# Designing a minibinder for PTS sugar transporter subunit IIA

The target is PTS sugar transporter subunit IIA from Lactobacillaceae.

Target sequence: MSKPSIIISGHGTFAAGIKGALDMLASVPDKWYFVNFENGMSDEQLGDQFQQVQKKIGAQQEIVYFTDLAGGTPYKTAAELAFQEPQVEVVAGCNVGSLLEVLYFEADSAAELAAKLVSSAANGINRFELDDSPKSQKDSDDGI

Starting binder: SEIEKLEKRGEELAEKVEKKFGDSKKPLLKTFRSTKQYAKFDNLSEKEIKKVLDAFKKAIKEFEKALQ

Structure prediction before any mutation:
């Protein structure tokens, strides 16, 4: 019923790239939106695009912004829209794995979904490791 | 600075509100914490600084009302 929307954003074609990967792997929900912060775009123009998406979503709806980098322009722009709106959350460190995990996750609020995205994104970061004697540490260093 | 004074006052009150009311004041506590995080950005414009100050003042007023 109160499933939150997700707005994915990042520098350049990050959001489009994430959508492209998701399109190969799953049916992307209608409540997920993708907004690029492209070269030549101002912070204000990005903010206007976010507000246009929020209007499509509807007033007072639960929203999670999921951006590429903490402290980057998409993150700050989302944070400006969010800091007085308790139903709006902002998460950075977007990756495909976390989005795939939440496809089947039943969140009742943006806060619950945001927490799940944080843990899922972290869990999807993995280094290949071998347990054999001297070579294991070298292979661990190479597996990123 | 005025931001630092308001943030400190807000933190003191938020702690009391959280201990006394917990989840029933969760949105107010969240708004205060989000304002703190937003205030940490470098190079905020005068307009953005005013929004932060107003947000802190509003949160403090609501905290004080809850603790009456």
């Amino acid at each position: 019923m109160s499933k939150p929307s997700i707005i994915i954003s990042g520098h350049g074609t990050f959001a489009a790239g994430i959508k492209g990967a998701l399109d190969m792997l799953a049916s992307v929900p209608d409540k997920w939106y993708f907004v690029n912060f492209e070269n030549g775009m101002s912070d204000e123009q990005l903010g206007d695009q976010f507000q246009q998406v929020q209007k499509k979503i509807g007033a007072q709806q639960e929203i999670v912004y999921f951006t590429d980098l903490a402290g980057g322009t998409p993150y700050k722009t989302a944070a400006e829209l969010a800091f007085q709106e308790p139903q709006v959350e902002v998460v950075a460190g977007c990756n495909v794995g976390s989005l795939l995990e939440v496809l089947y996750f039943e969140a009742d609020s943006a806060a619950e979904l945001a927490a799940k995205l944080v843990s899922s994104a972290a869990n999807g970061i993995n280094r290949f490791e071998l347990d054999d004697s001297p070579k294991s540490q070298k292979d661990s260093d190479d597996g990123i | 600075s005025e931001i630092e004074k308001l943030e400190k006052r807000g933190e003191e009150l938020a702690e009391k509100v959280e201990k006394k009311f917990g989840d029933s004041k969760k949105p107010l506590l969240k708004t205060f914490r989000s304002t703190k995080q937003y205030a940490k950005f470098d190079n905020l414009s005068e307009k953005e600084i005013k929004k932060v100050l107003d947000a802190f003042k509003k949160a403090i007023k609501e905290f004080e009302k809850a603790l009456q």

All structures and binding effects described here are predicted by computer, not measured in a laboratory.

## The second helix and the loop after it

In the starting binder, our first template, Tyr38 rests on the target's Ala79, Glu80 and Phe83, while Asn43 grazes its Lys76. Do Tyr38Phe and Asn43Asp give the target a stronger partner? Yes, a stronger one is predicted, and it becomes the template. Phe38 keeps the old contacts and adds Lys76, to which Asp43 makes a salt bridge and a backbone hydrogen bond. Either the greasier ring or the new charge pair could be responsible.

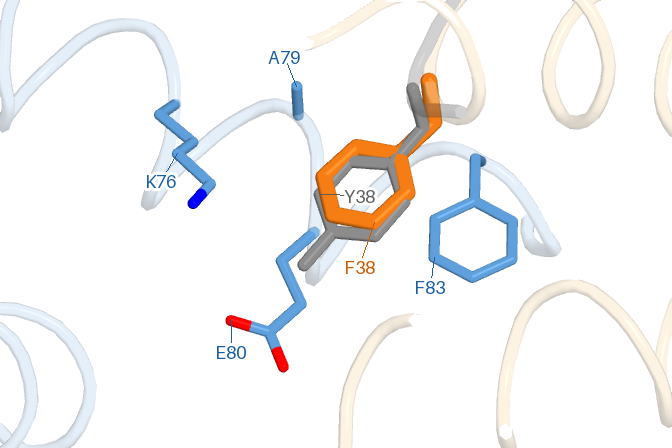
Tyr38Phe beside the target's Lys76, Ala79, Glu80 and Phe83, with the old side chain gray, the new one orange and target residues blue. These views use one predicted model apiece and draw its polar contacts as dashes; the text goes by what most predictions agree on, which may be fewer bonds.

In the binder's loop, Phe41 lies against the target's Tyr75, Lys76 and Ala79, and Asp43 pairs with Lys76. Do Phe41Asp and Asp43Trp make a better, worse or equivalent binder? A far worse one, by prediction. No reliable bound structure emerges, plausibly because an aromatic contact and a salt bridge are removed together.

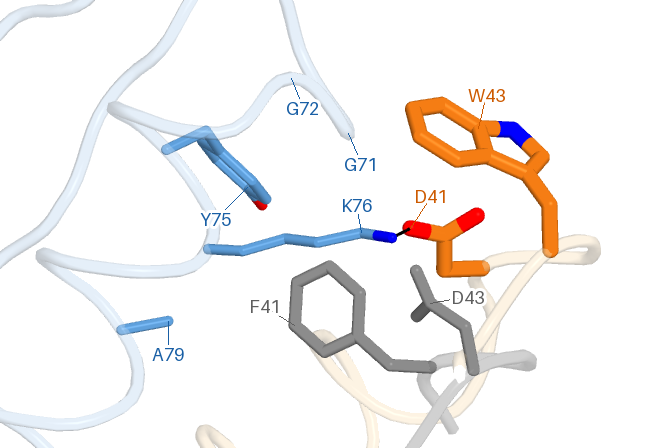
Phe41Asp and Asp43Trp with the target's Tyr75, Lys76 and Ala79.

The binder's Ser34 sits against the target's Phe83. Is the Ser34Ala candidate stronger or weaker than the template? It is modelled as weaker. Ala34 touches the target's Ala82 instead, and the binder's Thr35 also leaves Phe83. Thr31 gains contacts, but Phe41 loses Ala79 and Asp43 loses its backbone hydrogen bond. Serine seems to help seat the helix.

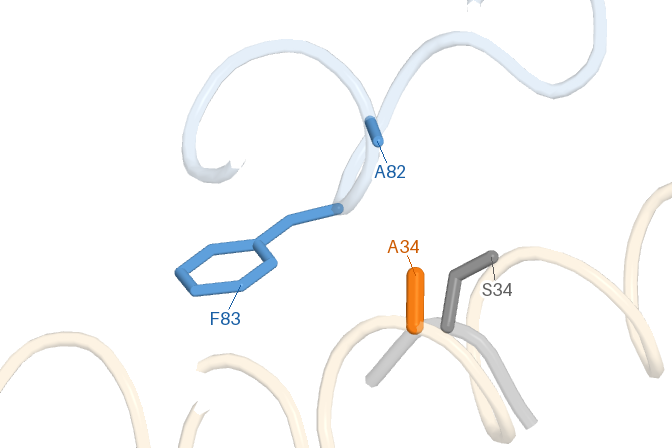
Ser34Ala with the target's Ala82 and Phe83.

The binder's Phe38 touches the target's Lys76, Ala79, Glu80 and Phe83, while Glu48, in the third helix, pairs with Lys76 but lies near the like-charged Glu80. Are Phe38Tyr and Glu48Pro beneficial, detrimental or neutral? Detrimental, the prediction says. Both positions lose Lys76, Pro48 only brushes Glu80, and Asp43's backbone hydrogen bond goes. Proline may also strain the helix, so the tyrosine cannot be singled out.

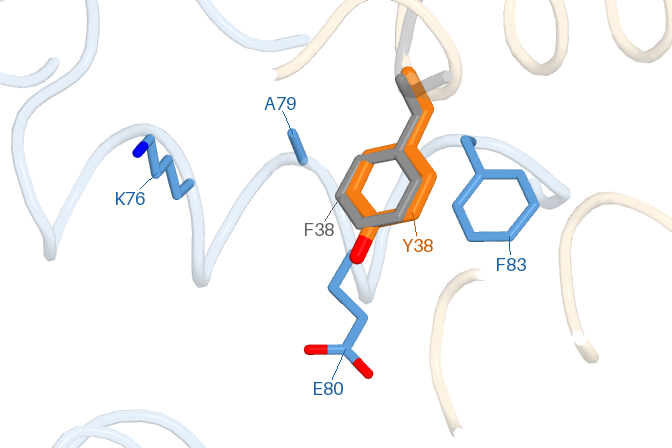
Phe38Tyr with the target's Lys76, Ala79, Glu80 and Phe83.

Between them, the binder's Phe38 and Phe41 cover the target helix from Tyr75 to Phe83. Do Phe38Arg and Phe41Asp reduce affinity? Yes, predicted affinity falls sharply. The candidate finds no convincing placement, probably because charged groups replace the rings that bury this largely nonpolar surface.

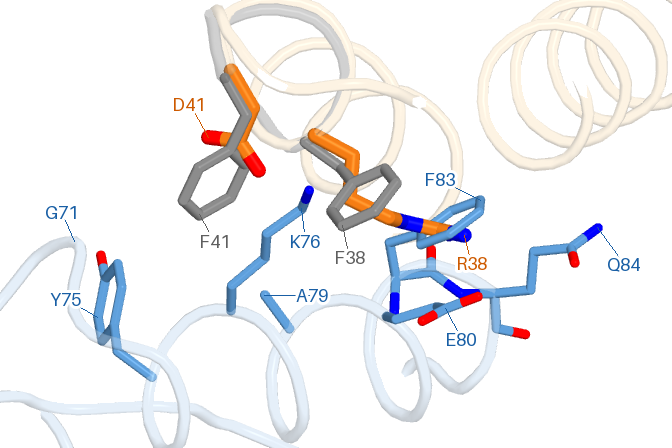
Phe38Arg and Phe41Asp laid onto the template's pose, near the target's Tyr75, Lys76, Ala79, Glu80 and Phe83.

The binder's Ser34 and Phe38 both touch the target's Phe83. Would Ser34Asn with Phe38Glu give the target a stronger partner? No, a much weaker one is expected, and its position on the target is uncertain. Glutamate would bring a negative charge toward the target's Glu80, though the larger asparagine may also fit poorly.

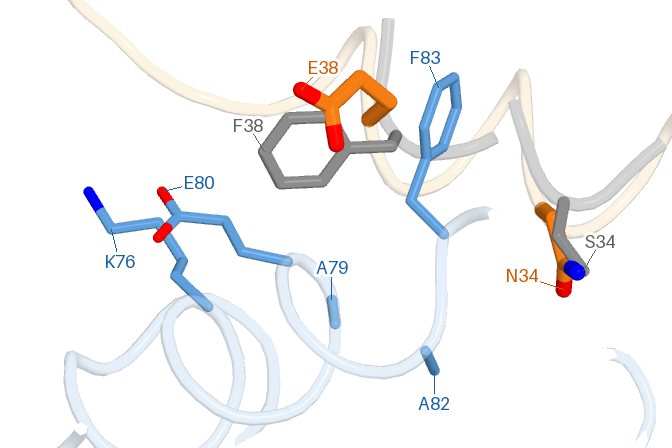
Ser34Asn and Phe38Glu with the target's Ala79, Glu80, Ala82 and Phe83.

The binder's Gln37 just reaches the target's Tyr75, which Phe41 contacts along with Lys76 and Ala79. Is a candidate with Gln37Asp and Phe41Trp better, worse or equivalent? It is computed to be far worse. Without a dependable structure the cause is unclear: tryptophan may be too bulky, or aspartate may unsettle the helix.

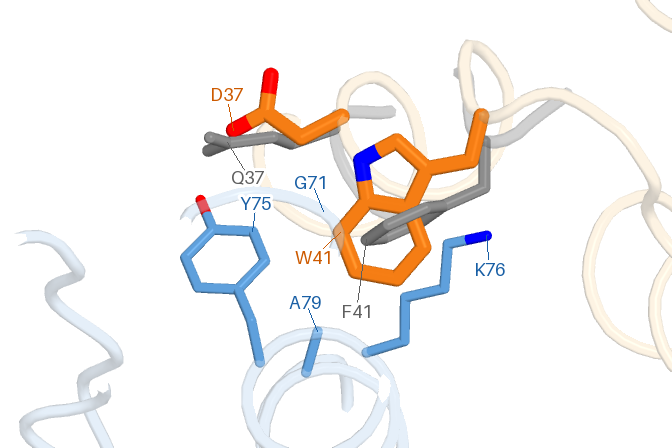
Gln37Asp and Phe41Trp with the target's Gly71, Tyr75, Lys76 and Ala79.

## The third helix and the central patch

The binder's Glu48 sits between attraction to the target's Lys76 and repulsion from its Glu80, while Ala59 makes no lasting contact. Do Glu48Gln and Ala59Tyr yield a stronger or a weaker binder? A stronger one is predicted, and both carry into the new template. Gln48 gives up the salt bridge but packs against and hydrogen-bonds to Glu80, and Tyr59 lightly touches the target's Phe83 and Gln84. The binder's Thr31 gains Pro86, while Asp43 loses its backbone hydrogen bond. Relieving the repulsion is a likely benefit, though tyrosine may contribute.

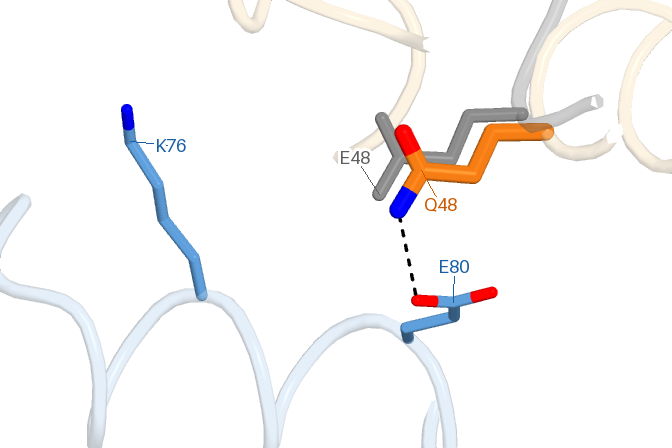
Glu48Gln with the target's Lys76 and Glu80.

The binder's Phe38 now covers the target's Ala79, Glu80 and Phe83, and Ala55 meets Gln84. Are Phe38Ala and Ala55Val beneficial, detrimental or neutral? Strongly detrimental in the model, which cannot place the candidate with confidence. Losing the ring probably leaves a hollow, and valine could add crowding.

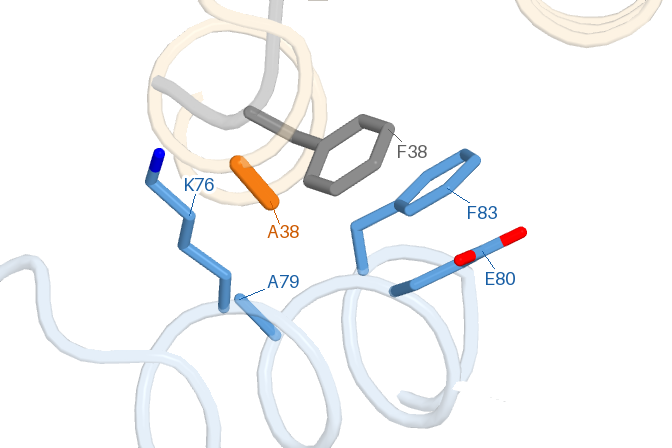
Phe38Ala laid onto the template's pose, near the target's Lys76, Ala79, Glu80 and Phe83.

## The flanks and the surface around the target's Pro86

The binder's Lys30 lies on the target's Pro86, hydrogen-bonds to its backbone and forms a salt bridge with Glu89; Asp43 pairs with the target's Lys76. Do Lys30Arg and Asp43Ser reduce affinity? Yes, modelled affinity decreases. Arg30 only skims Pro86 and Glu89, and Ser43 holds no steady contact. A new hydrogen bond from the binder's Ser34 to the backbone of Phe83 apparently cannot offset the lost salt bridges.

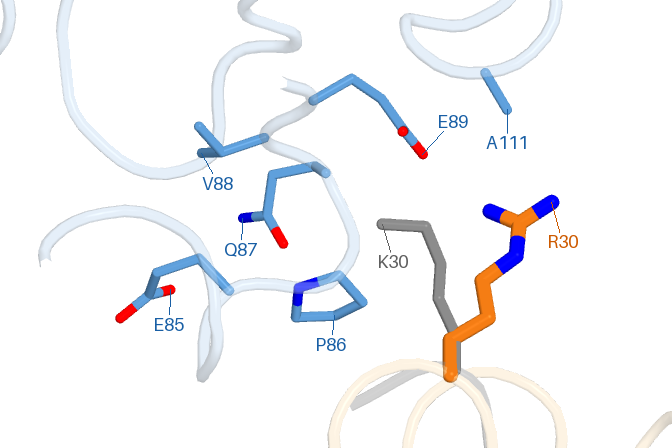
Lys30Arg with the target's Glu85, Pro86, Val88 and Glu89.

Lys30Arg with Asp43Glu preserves the charges facing the target's Glu89 and Lys76. Does this give the target a stronger partner? No, the predicted partner is weaker. Arg30 keeps lysine's contacts and adds a hydrogen bond to the backbone of the target's Val88, but Glu43 fails to hold Lys76. This suggests that length matters as well as charge at 43, although arginine may share the blame.

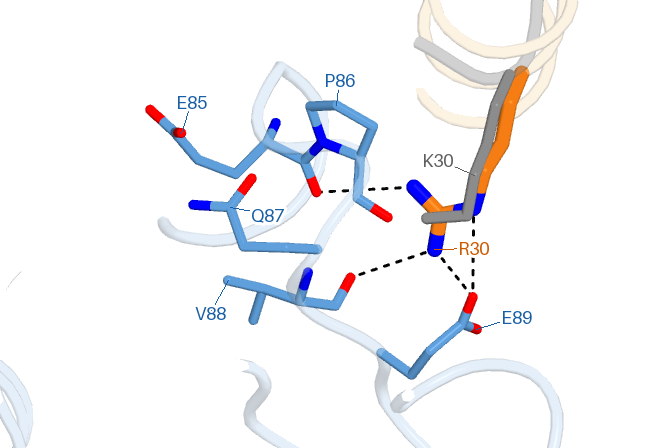
Lys30Arg with the target's Pro86, Gln87, Val88 and Glu89.

The binder's Ser34 touches the target's Phe83, as does Phe38, which also covers Ala79 and Glu80. Do Ser34His and Phe38Met make a better, worse or equivalent binder? A much worse one, as computed. Both new residues keep the same partners, while the binder's Thr31 gains Glu85 and Gln48 stops packing against Glu80. These contacts do not explain so large a drop.

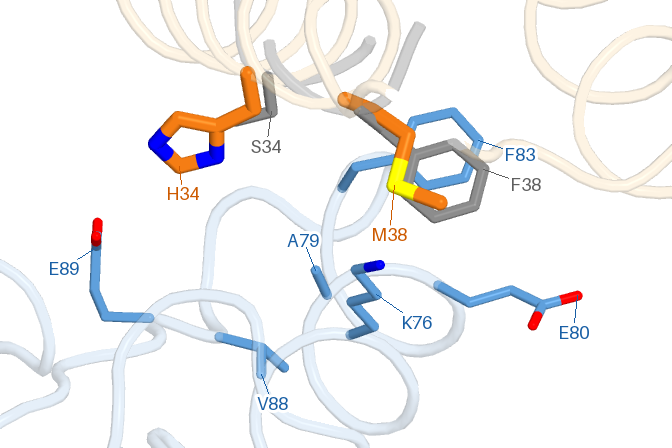
Ser34His and Phe38Met with the target's Ala79, Glu80 and Phe83.

The binder's Thr31 rests on the target's Gln84 and Pro86. Is the Thr31Leu candidate stronger or weaker? Stronger, according to the prediction, and it takes over as the template. Leu31 spans Gln84, Glu85 and Pro86, probably burying more of this turn with its larger nonpolar side chain. The binder's third helix adjusts too: Lys47 pairs with the target's Glu44, Ala55 moves from Gln84 to Phe83, and Tyr59 hydrogen-bonds to the backbone of Phe83. Gln48 loses its packing against Glu80 but keeps the hydrogen bond.

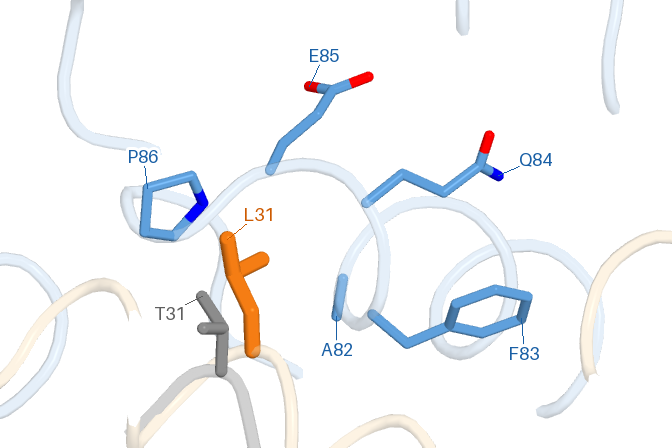
Thr31Leu with the target's Phe83, Gln84, Glu85 and Pro86.

The binder's Lys30 now bonds to the backbone of the target's Pro86 and Val88 as well as pairing with Glu89, and Asp43 still holds Lys76. Are Lys30Phe and Asp43Glu beneficial, detrimental or neutral? They are expected to be severely detrimental, with no trustworthy binding arrangement. Phenylalanine can make none of lysine's polar bonds, which likely compounds any cost of glutamate.

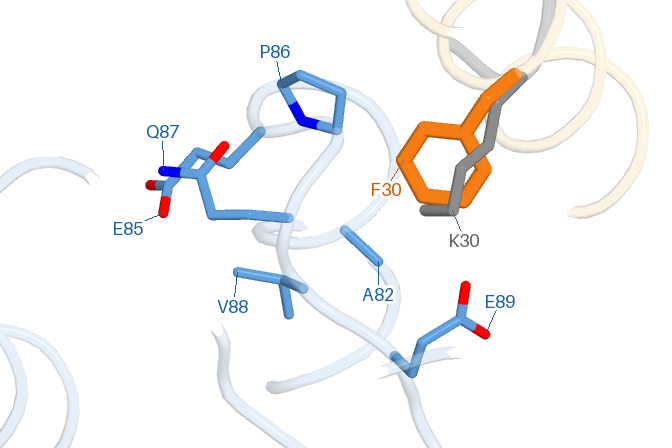
Lys30Phe laid onto the template's pose, near the target's Pro86, Val88 and Glu89.

The binder's Leu31 lies across the target's Gln84, Glu85 and Pro86. Does Leu31Arg reduce affinity? Yes, computed affinity drops steeply. Arg31 retains only Pro86 and forms no salt bridge with Glu85, although the binder's Gln48 regains its packing against Glu80. This site appears to reward nonpolar coverage over charge.

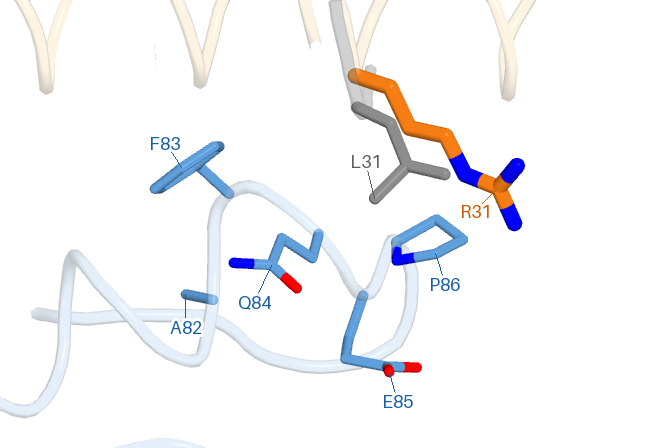
Leu31Arg with the target's Gln84, Glu85 and Pro86.

## Around the target's Glu80 and Phe83

The binder's Gln48 hydrogen-bonds to the target's Glu80. Does Gln48Leu give the target a stronger partner? No, a far weaker one is predicted. Leu48 touches Glu80 without bonding to it, and the binder's Lys47 loses its salt bridge to Glu44, though Phe41 regains Ala79. Covering a carboxylate without offering it a hydrogen bond is probably costly.

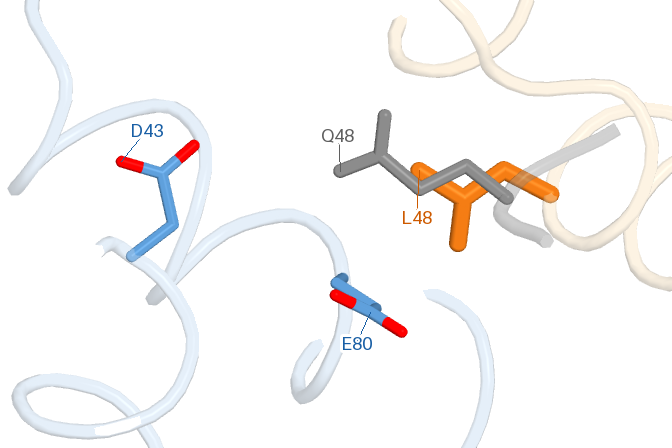
Gln48Leu with the target's Asp43 and Glu80.

The binder's Phe38 lies on the target's Ala79, Glu80 and Phe83, and Tyr59 bonds to the backbone of Phe83. Do Phe38Val and Tyr59Leu make a better, worse or equivalent binder? The model finds it far worse and gives no secure placement. Valine is probably too short for the patch, and leucine lacks tyrosine's hydroxyl.

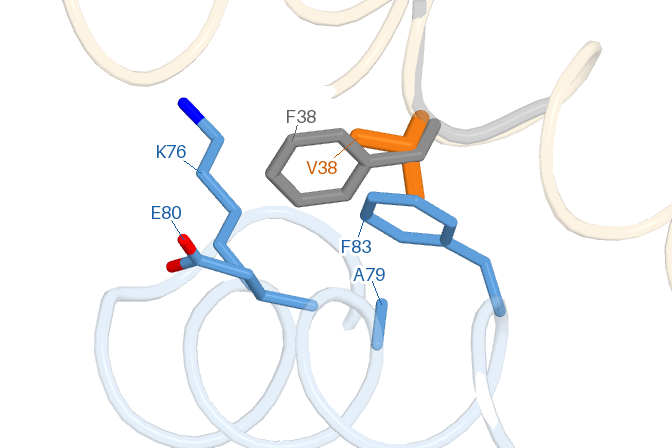
Phe38Val with the target's Lys76, Ala79, Glu80 and Phe83.

## What the target wants

The best design carries Thr31Leu, Tyr38Phe, Asn43Asp, Glu48Gln and Ala59Tyr. It is predicted to bind far better than the start, with a confidently modelled interface.

Final binder: SEIEKLEKRGEELAEKVEKKFGDSKKPLLKLFRSTKQFAKFDDLSEKQIKKVLDAFKKYIKEFEKALQ

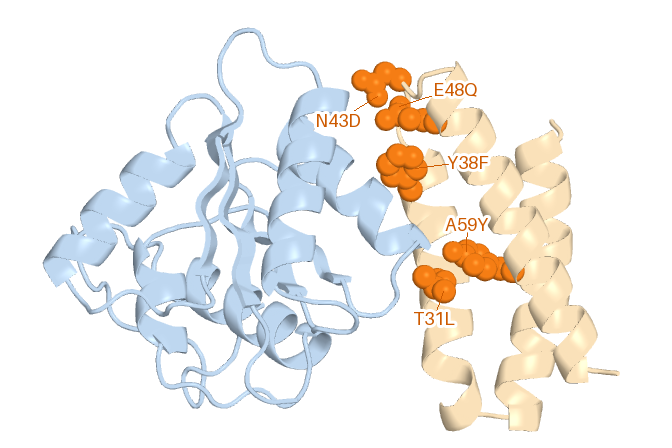
The final complex, with the target pale blue, the binder pale orange and side chains that differ from the start as orange spheres.

The predictions favor nonpolar cover along the target's helix and the turn after it: binder Phe41 on Tyr75 and Lys76, Phe38 on Ala79, Glu80 and Phe83, and Leu31 from Gln84 to Pro86. The binder's small Ser34, Thr35 and Ala55 fit around the target's Phe83, and Tyr59 bonds to its backbone.

Around this core, they favor matched polar partners: binder Lys30 for the target's Glu89 and nearby backbone, Asp43 for Lys76, Lys47 for Glu44, and Lys51 with a neutral, hydrogen-bonding Gln48 for Glu80.

Single substitutions argue against arginine at binder position 31, alanine at 34 and leucine at 48. The predictions also discourage replacing either phenylalanine, Lys30 or Asp43, even with similar residues, though those positions were only ever changed in pairs.